Interviewer: The target is Myb/SANT-like DNA-binding domain-containing protein 3 from Pleocyemata, possibly a single domain of it: MAEYGEGAEGRRKWFIPYEKKVLTALIEQHKDVVECKKRDGASNREKEKVWEVIAAQFSAHPSTQARTSRELRRCWENMKARAKKALDR

The starting binder is a nanobody, numbered sequentially rather than by an antibody scheme: EVQLVESGGGLVQAGGSLRLSCAASGFTVSSNVMTWYRQAPGKEREWVAAILTDGSTFYADSVKGRFTISRDNSKNTVYLQMNSLKPEDTAVYYCNVLLQLPSGDSATYWGQGTQVTVSS

Predicted structure:
Amino acid sequence: MAEYGEGAEGRRKWFIPYEKKVLTALIEQHKDVVECKKRDGASNREKEKVWEVIAAQFSAHPSTQARTSRELRRCWENMKARAKKALDR
Amino acid sequence: EVQLVESGGGLVQAGGSLRLSCAASGFTVSSNVMTWYRQAPGKEREWVAAILTDGSTFYADSVKGRFTISRDNSKNTVYLQMNSLKPEDTAVYYCNVLLQLPSGDSATYWGQGTQVTVSS
């Protein structure tokens, strides 16, 4: 376990394949909320809370860089977009 | 200096209860996501519970209905009330915080852990 925060080490801009696997597993654990299609304010706030939990879980994983909920949401959106593109080929 | 100190662990019989404490310094617990983890011998560290800045709580399925995370902002302390304990709950329990640094980066900090042993 790292005793010091990741701020003392260099940070990567990109996600490595292992990190994408970790993120995907965490999203699966929370899929009912993360992939909810409702757009009302209560559903959006619940989704935001779950992404904060995912960020805490991801960042506590021993083989990941600490990331914000915003960074992880963006990563997930990009992964979905690439998967859709592959299907539409 | 960011510091997290867990306490309250011990030996308890199955069905019993314990309350763990995580005393924090160097940051405000109510302004950050606070999390409990546990690690049993030979196993990977497992997420247990989280309390968000607005007080919302989240739990792993294995502990829902038995464990309660809470905080006392006047003492800058987070708690984990553990009821109906099972031998499977035996582990070292760790407190964790995800902070946003002035640089804009995030960093995680851990306590040293407190041992919980549940005998059958």
């Amino acid at each position: 376990m790292a005793e010091y925060g990741e701020g003392a080490e260099g940070r990567r801009k990109w996600f490595i394949p292992y990190e994408k696997k970790v993120l995907t597993a965490l999203i699966e654990q929370h899929k009912d909320v993360v992939e909810c299609k409702k757009r009302d304010g209560a559903s959006n706030r619940e989704k935001e809370k779950v992404w904060e939990v995912i960020a805490a879980q991801f960042s506590a994983h021993p083989s990941t860089q600490a990331r914000t909920s915003r960074e992880l949401r963006r990563c997930w959106e990009n992964m979905k977009a690439r998967a859709k593109k592959a299907l539409d080929r | 200096e960011v510091q997290l100190v867990e306490s309250g662990g011990g030996l308890v019989q199955a069905g019993g209860s314990l309350r763990l404490s995580c005393a924090a310094s160097g940051f405000t617990v109510s302004s950050n996501v606070m999390t409990w983890y546990r690690q049993a011998p030979g196993k990977e560290r497992e997420w247990v519970a989280a309390i968000l800045t607005d007080g919302s709580t989240f739990y792993a399925d294995s502990v829902k209905g038995r464990f309660t995370i809470s905080r006392d902002n006047s003492k800058n302390t987070v708690y984990l009330q553990m009821n109906s304990l099972k031998p499977e709950d035996t582990a070292v329990y760790y407190c964790n915080v995800l902070l946003q640094l002035p640089s804009g980066d995030s960093a995680t900090y851990w306590g040293q852990g407190t041992q919980v042993t549940v005998s059958s």

How does it sit?

Designer: Every structure and binding outcome here is a prediction from modeled complexes, not a measurement. The binder lies along a target helix. In CDR2, D54 forms a salt bridge with target K49, S56 hydrogen-bonds to it, and L52 and F58 pack around it. Framework W47 covers target V53 and Q57, while Y37 and W110 meet A60. In CDR3, L98 and T108 rest against the helix, and D105 and S106 reach target loop residues R11 and A66, respectively.

Interviewer: What does the first candidate, P102→R in the binder's CDR3, do?

Designer: Predicted binding is essentially unchanged. Neither side chain makes steady contact with the target, and the starting design remains the baseline.

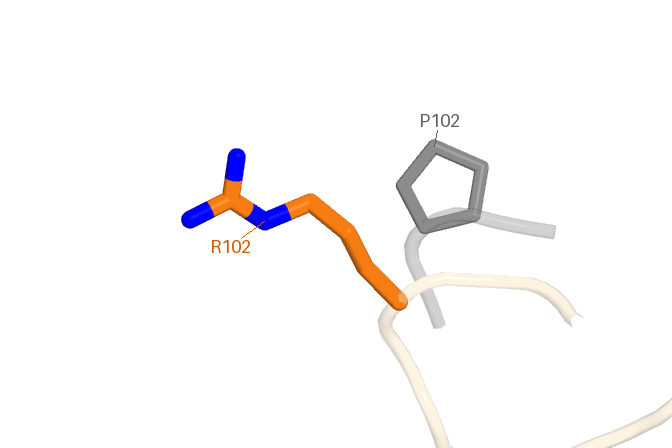
P102→R has no target residue close enough to draw; close-ups show old side chains in gray, new ones in orange and target residues in blue. Throughout, dashed lines are the polar contacts of just the one model drawn; a bond that most other predictions lack is treated as absent in the text.

Interviewer: And S106→D, in the same loop?

Designer: Computed binding goes down sharply. Serine lies against target A66, whereas the aspartate candidate has no reliable placement. A short, charged group may be costly to shield from water there.

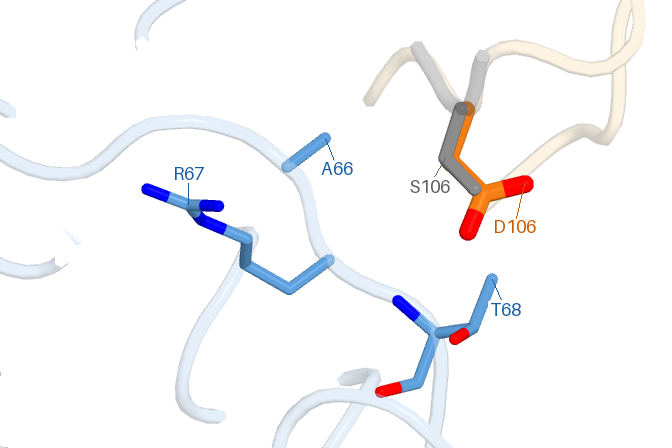
S106→D with target A66, R67 and T68.

Interviewer: What about L52→W in CDR2?

Designer: The calculation strongly disfavors it. Leucine fits against target K49 and E52, and with tryptophan the complex becomes uncertain. The large ring probably needs more room than this spot offers.

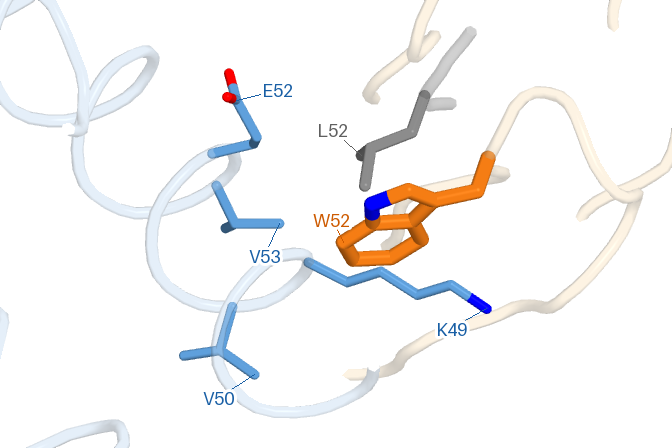
L52→W with target K49, V50, E52 and V53.

Interviewer: Suppose V33→T in CDR1 comes with S106→R.

Designer: Predicted binding is stronger, and this becomes the baseline. Threonine, like valine, only grazes target E52 and A56. Arginine keeps the A66 contact and extends to target T68. Its reach may help, but the gain belongs to the pair.

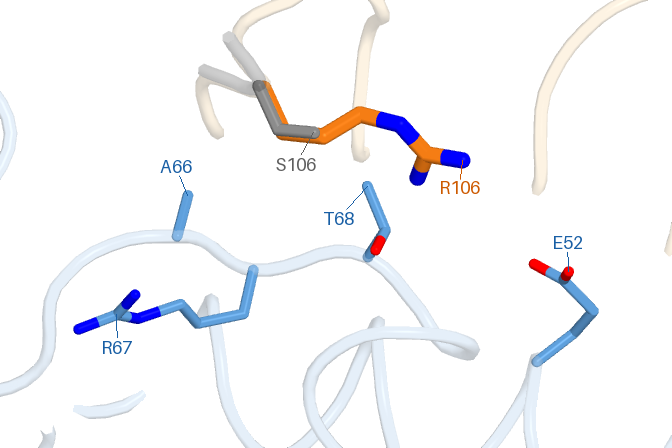
S106→R with target E52, A66, R67 and T68.

Interviewer: How do F58→K in CDR2 and D105→P in CDR3 fare?

Designer: Together they are predicted to diminish binding greatly. Lysine gains a salt bridge with target E46 but gives up phenylalanine's contact with V50. Proline loses aspartate's salt bridge with target R11 and merely brushes E9. The binder's S56 hydrogen bond to K49 and L98 contact with A55 also disappear, so the new charge pair comes at considerable cost.

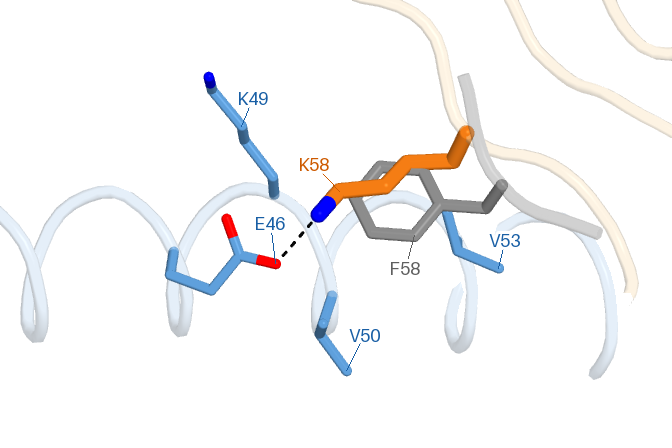
F58→K with target E46, K49, V50 and V53.

Interviewer: And T35→I in CDR1 with T108→Y in CDR3?

Designer: Computed binding falls steeply. T35 lightly touches target A56 and T108 sits against S59, but the candidate finds no dependable fit. Either larger side chain could crowd the helix.

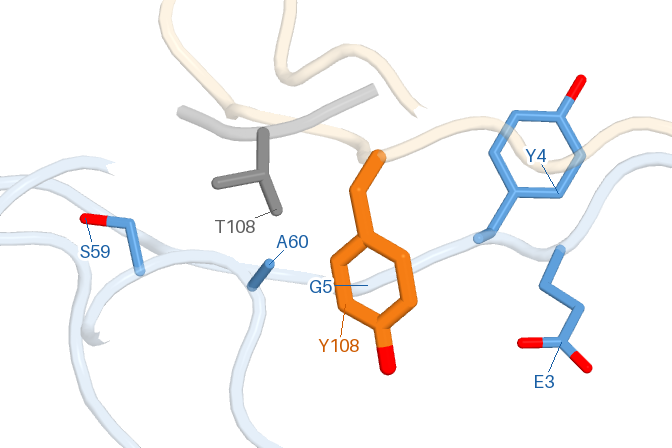
T108→Y with target E3, Y4, G5, S59 and A60.

Interviewer: What happens with Q100→R in CDR3?

Designer: It is favored by the calculation and joins the baseline. Neither residue holds a steady target contact, though binder R106 gains a backbone hydrogen bond to target R11. The effect may be indirect, through loop shape or charge.

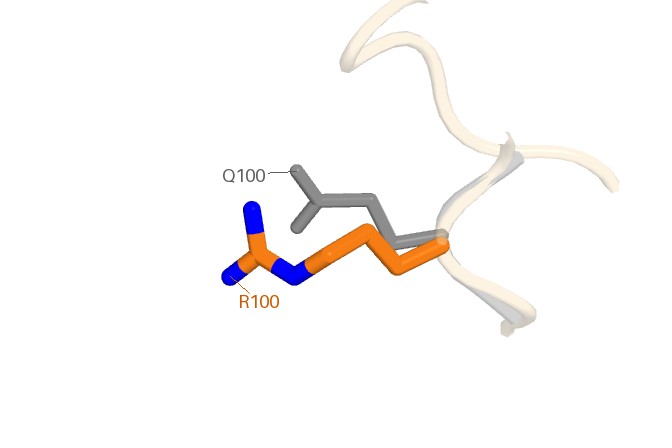
Q100→R, with no target residue near enough to draw.

Interviewer: What of S56→Y in CDR2?

Designer: Predicted binding is much weaker. Tyrosine still leans on target K49 but loses serine's hydrogen bond. Both carry a hydroxyl, but the ring probably holds it too far out.

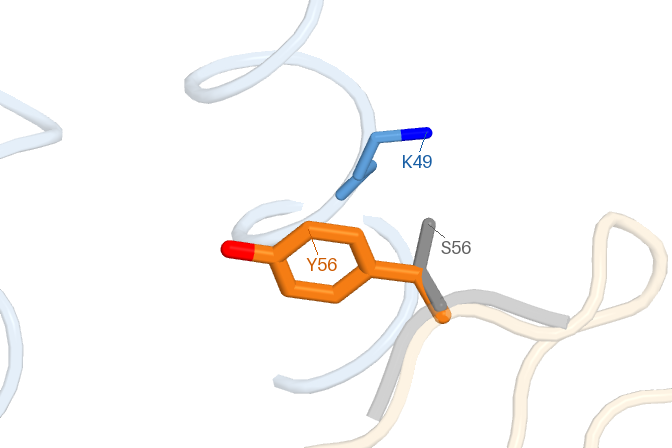
S56→Y with target K49.

Interviewer: Does P102→R behave differently on this baseline?

Designer: Computed binding again holds about level. The position still has no lasting target contact, and proline stays.

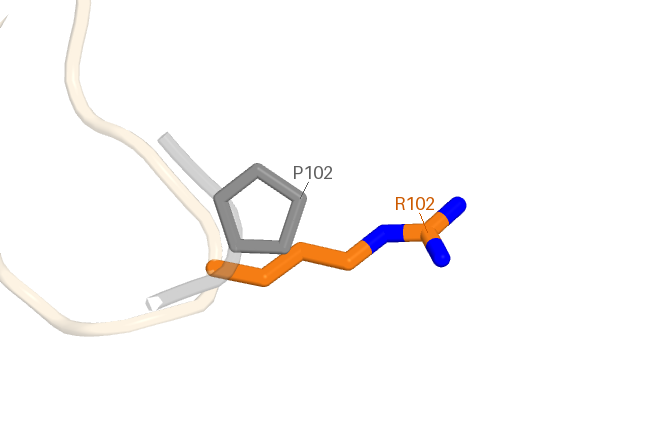
P102→R, with no target residue within drawing range.

Interviewer: What if binder R106 is changed, R106→E?

Designer: That is strongly disfavored by the calculation. Arginine lies along target A66, R67 and T68, with its backbone bonded to R11. Glutamate retains only T68. Alongside the aspartate result, this suggests that negative charge suits the position poorly, despite the target arginines nearby.

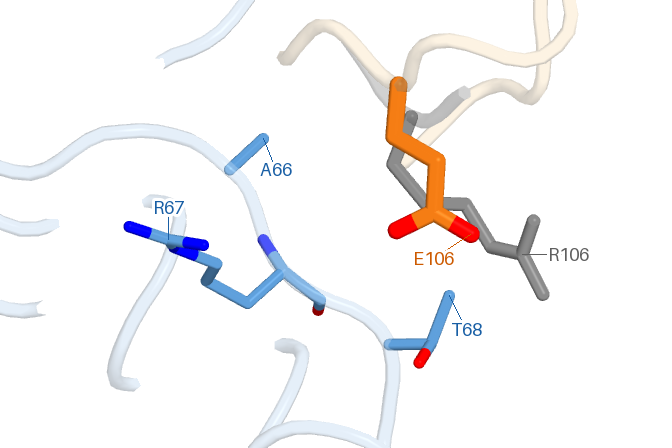
R106→E with target A66, R67 and T68.

Interviewer: How about D54→A in CDR2 with T108→I?

Designer: Computed binding drops a long way. Alanine gives up the salt bridge with target K49, while isoleucine keeps S59 and adds A60. Losing the charge pair is a plausible cause, although neither substitution is seen alone.

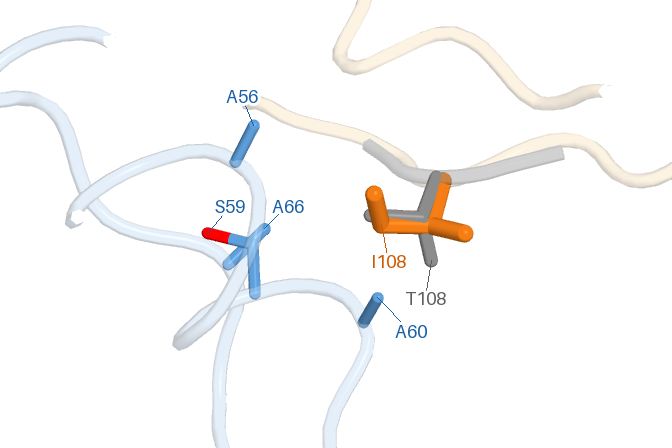
T108→I with target A56, S59, A60 and A66.

Interviewer: And the binder substitutions T33→W and T108→S?

Designer: The calculation heavily disfavors them. T33 skims target E52 and A56, and T108 meets S59, but the new complex is unresolved. Tryptophan may collide with the helix, or serine may miss threonine's methyl group.

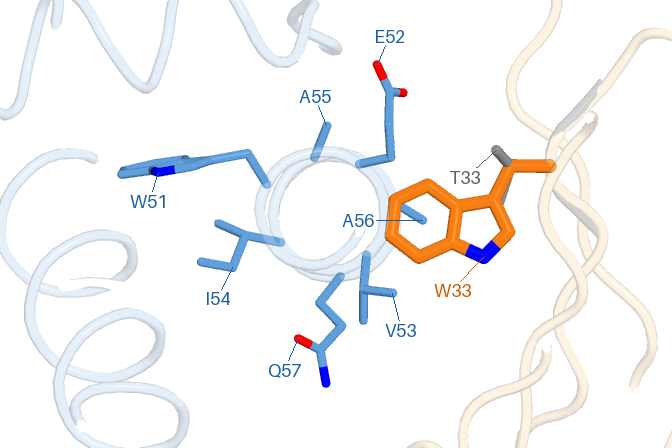
T33→W, laid onto the earlier design's pose, with target W51 through Q57.

Interviewer: What comes of F58→Y with R106→W on the binder?

Designer: Predicted binding is far weaker. In the baseline, F58 covers target K49 and V53, and R106 follows the loop from A66 to T68. The candidate has no trustworthy pose, so I cannot separate the added hydroxyl from the exchange of a flexible cation for a rigid ring.

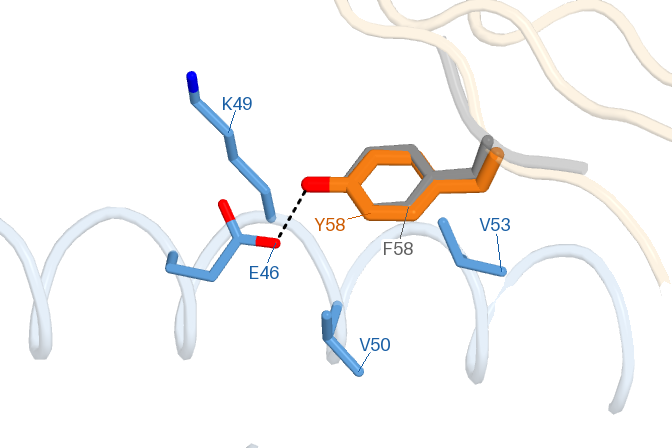
F58→Y with target E46, K49, V50 and V53.

Interviewer: And L98→R with D105→Y, both in CDR3?

Designer: They are predicted to diminish binding severely, leaving the placement uncertain. Leucine sits on target A55 and A56, a nonpolar patch that probably suits arginine badly. Tyrosine also cannot reproduce aspartate's salt bridge with R11, so either could be responsible.

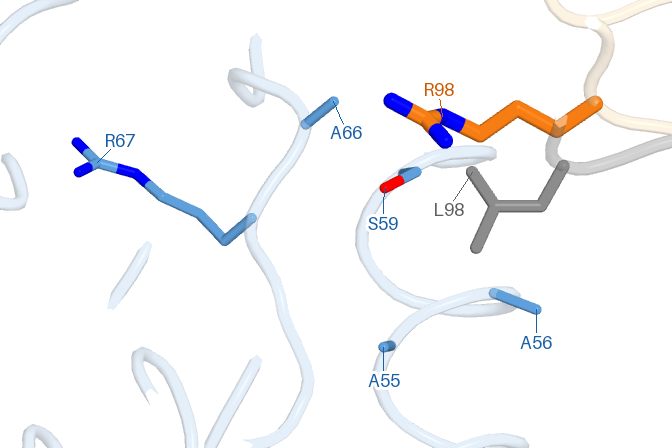
L98→R with target A55, A56, S59, A66 and R67.

Interviewer: What does F58→Q do by itself?

Designer: Computed binding goes down substantially. Glutamine keeps target V53 but loses K49, and binder S56 loses its hydrogen bond to that lysine, as it does in the F58→K candidate. I infer that the phenyl ring helps hold K49 in position.

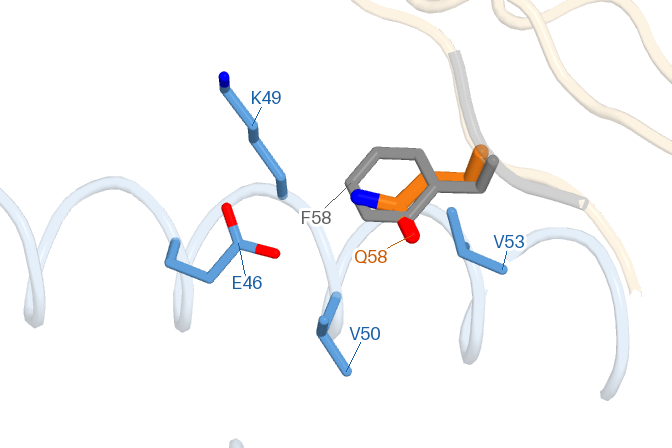
F58→Q with target E46, K49, V50 and V53.

Interviewer: What about N96→Y with T108→Q, both in CDR3?

Designer: Predicted binding weakens greatly. N96 is just within reach of target A60 and T108 contacts S59, but the candidate settles into no clear arrangement. Added bulk near that end of the helix may be the difficulty.

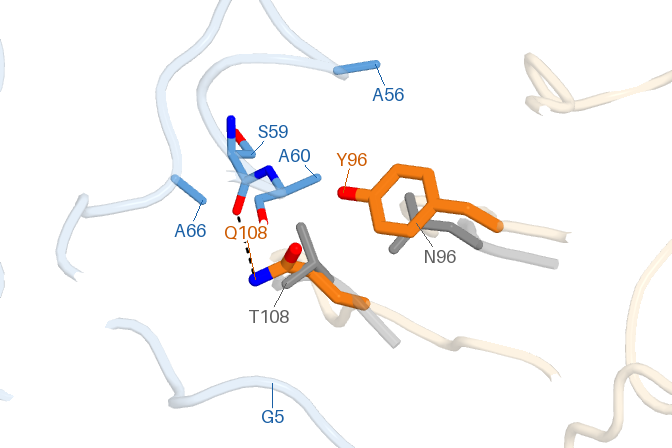
T108→Q and N96→Y with target G5, A56, S59, A60 and A66.

Interviewer: And L98→F with S103→D, in the same loop?

Designer: The pair is predicted to boost binding and becomes the baseline. Phenylalanine keeps target A55 and A56 and adds E52 and S59, while position 103 has no steady contact before or after. Target E52 also gains a hydrogen bond and packing from binder T33, plus a salt bridge from R106. In exchange, R106 lets go of A66 and R11, and D105 stops packing against R11. Broader helix coverage may explain the gain, though neither substitution is isolated.

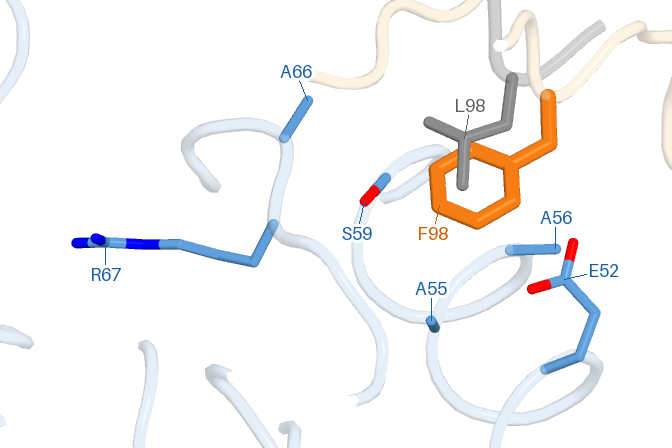
L98→F with target E52, A55, A56, S59, A66 and R67.

Interviewer: Which design comes out best overall?

Designer: That one, carrying V33→T, L98→F, Q100→R, S103→D and S106→R. Its predicted binding is far stronger than the starting design's, and its modeled interface is confident.

Its sequence is: EVQLVESGGGLVQAGGSLRLSCAASGFTVSSNTMTWYRQAPGKEREWVAAILTDGSTFYADSVKGRFTISRDNSKNTVYLQMNSLKPEDTAVYYCNVFLRLPDGDRATYWGQGTQVTVSS

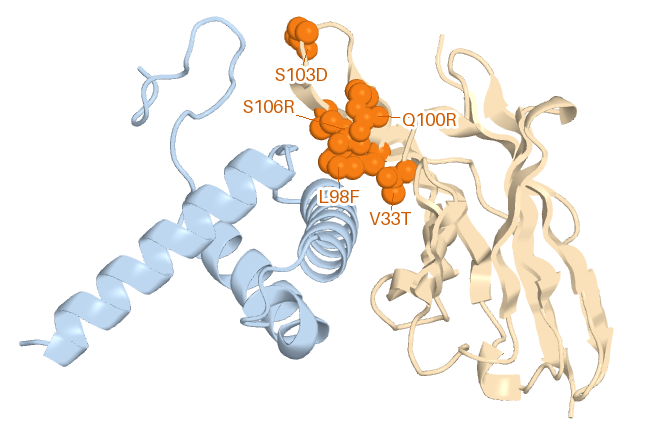
The final complex, with the target pale blue, the binder pale orange and side chains that differ from the start as orange spheres.

Interviewer: So what does this target want from a binder?

Designer: The predictions favor covering the helix from target K49 to A60, with polar partners for its charges. K49 takes an acid at binder position 54 and a small hydroxyl at 56, flanked by leucine at 52 and phenylalanine at 58. Target E52 takes threonine at 33 and arginine at 106. The patch at target A55 and A56 suits a nonpolar residue at 98, phenylalanine in the best design. Framework aromatics Y37, W47 and W110, together with T108, cover the rest. Arginine at 100 is favored without steady contact.

The predictions argue against large rings at binder positions 52 and 56, glutamine at 58 and acids at 106. They also suggest caution about removing D54, replacing T108 or adding bulk at 33, 35 and 96, though that evidence comes only from paired substitutions.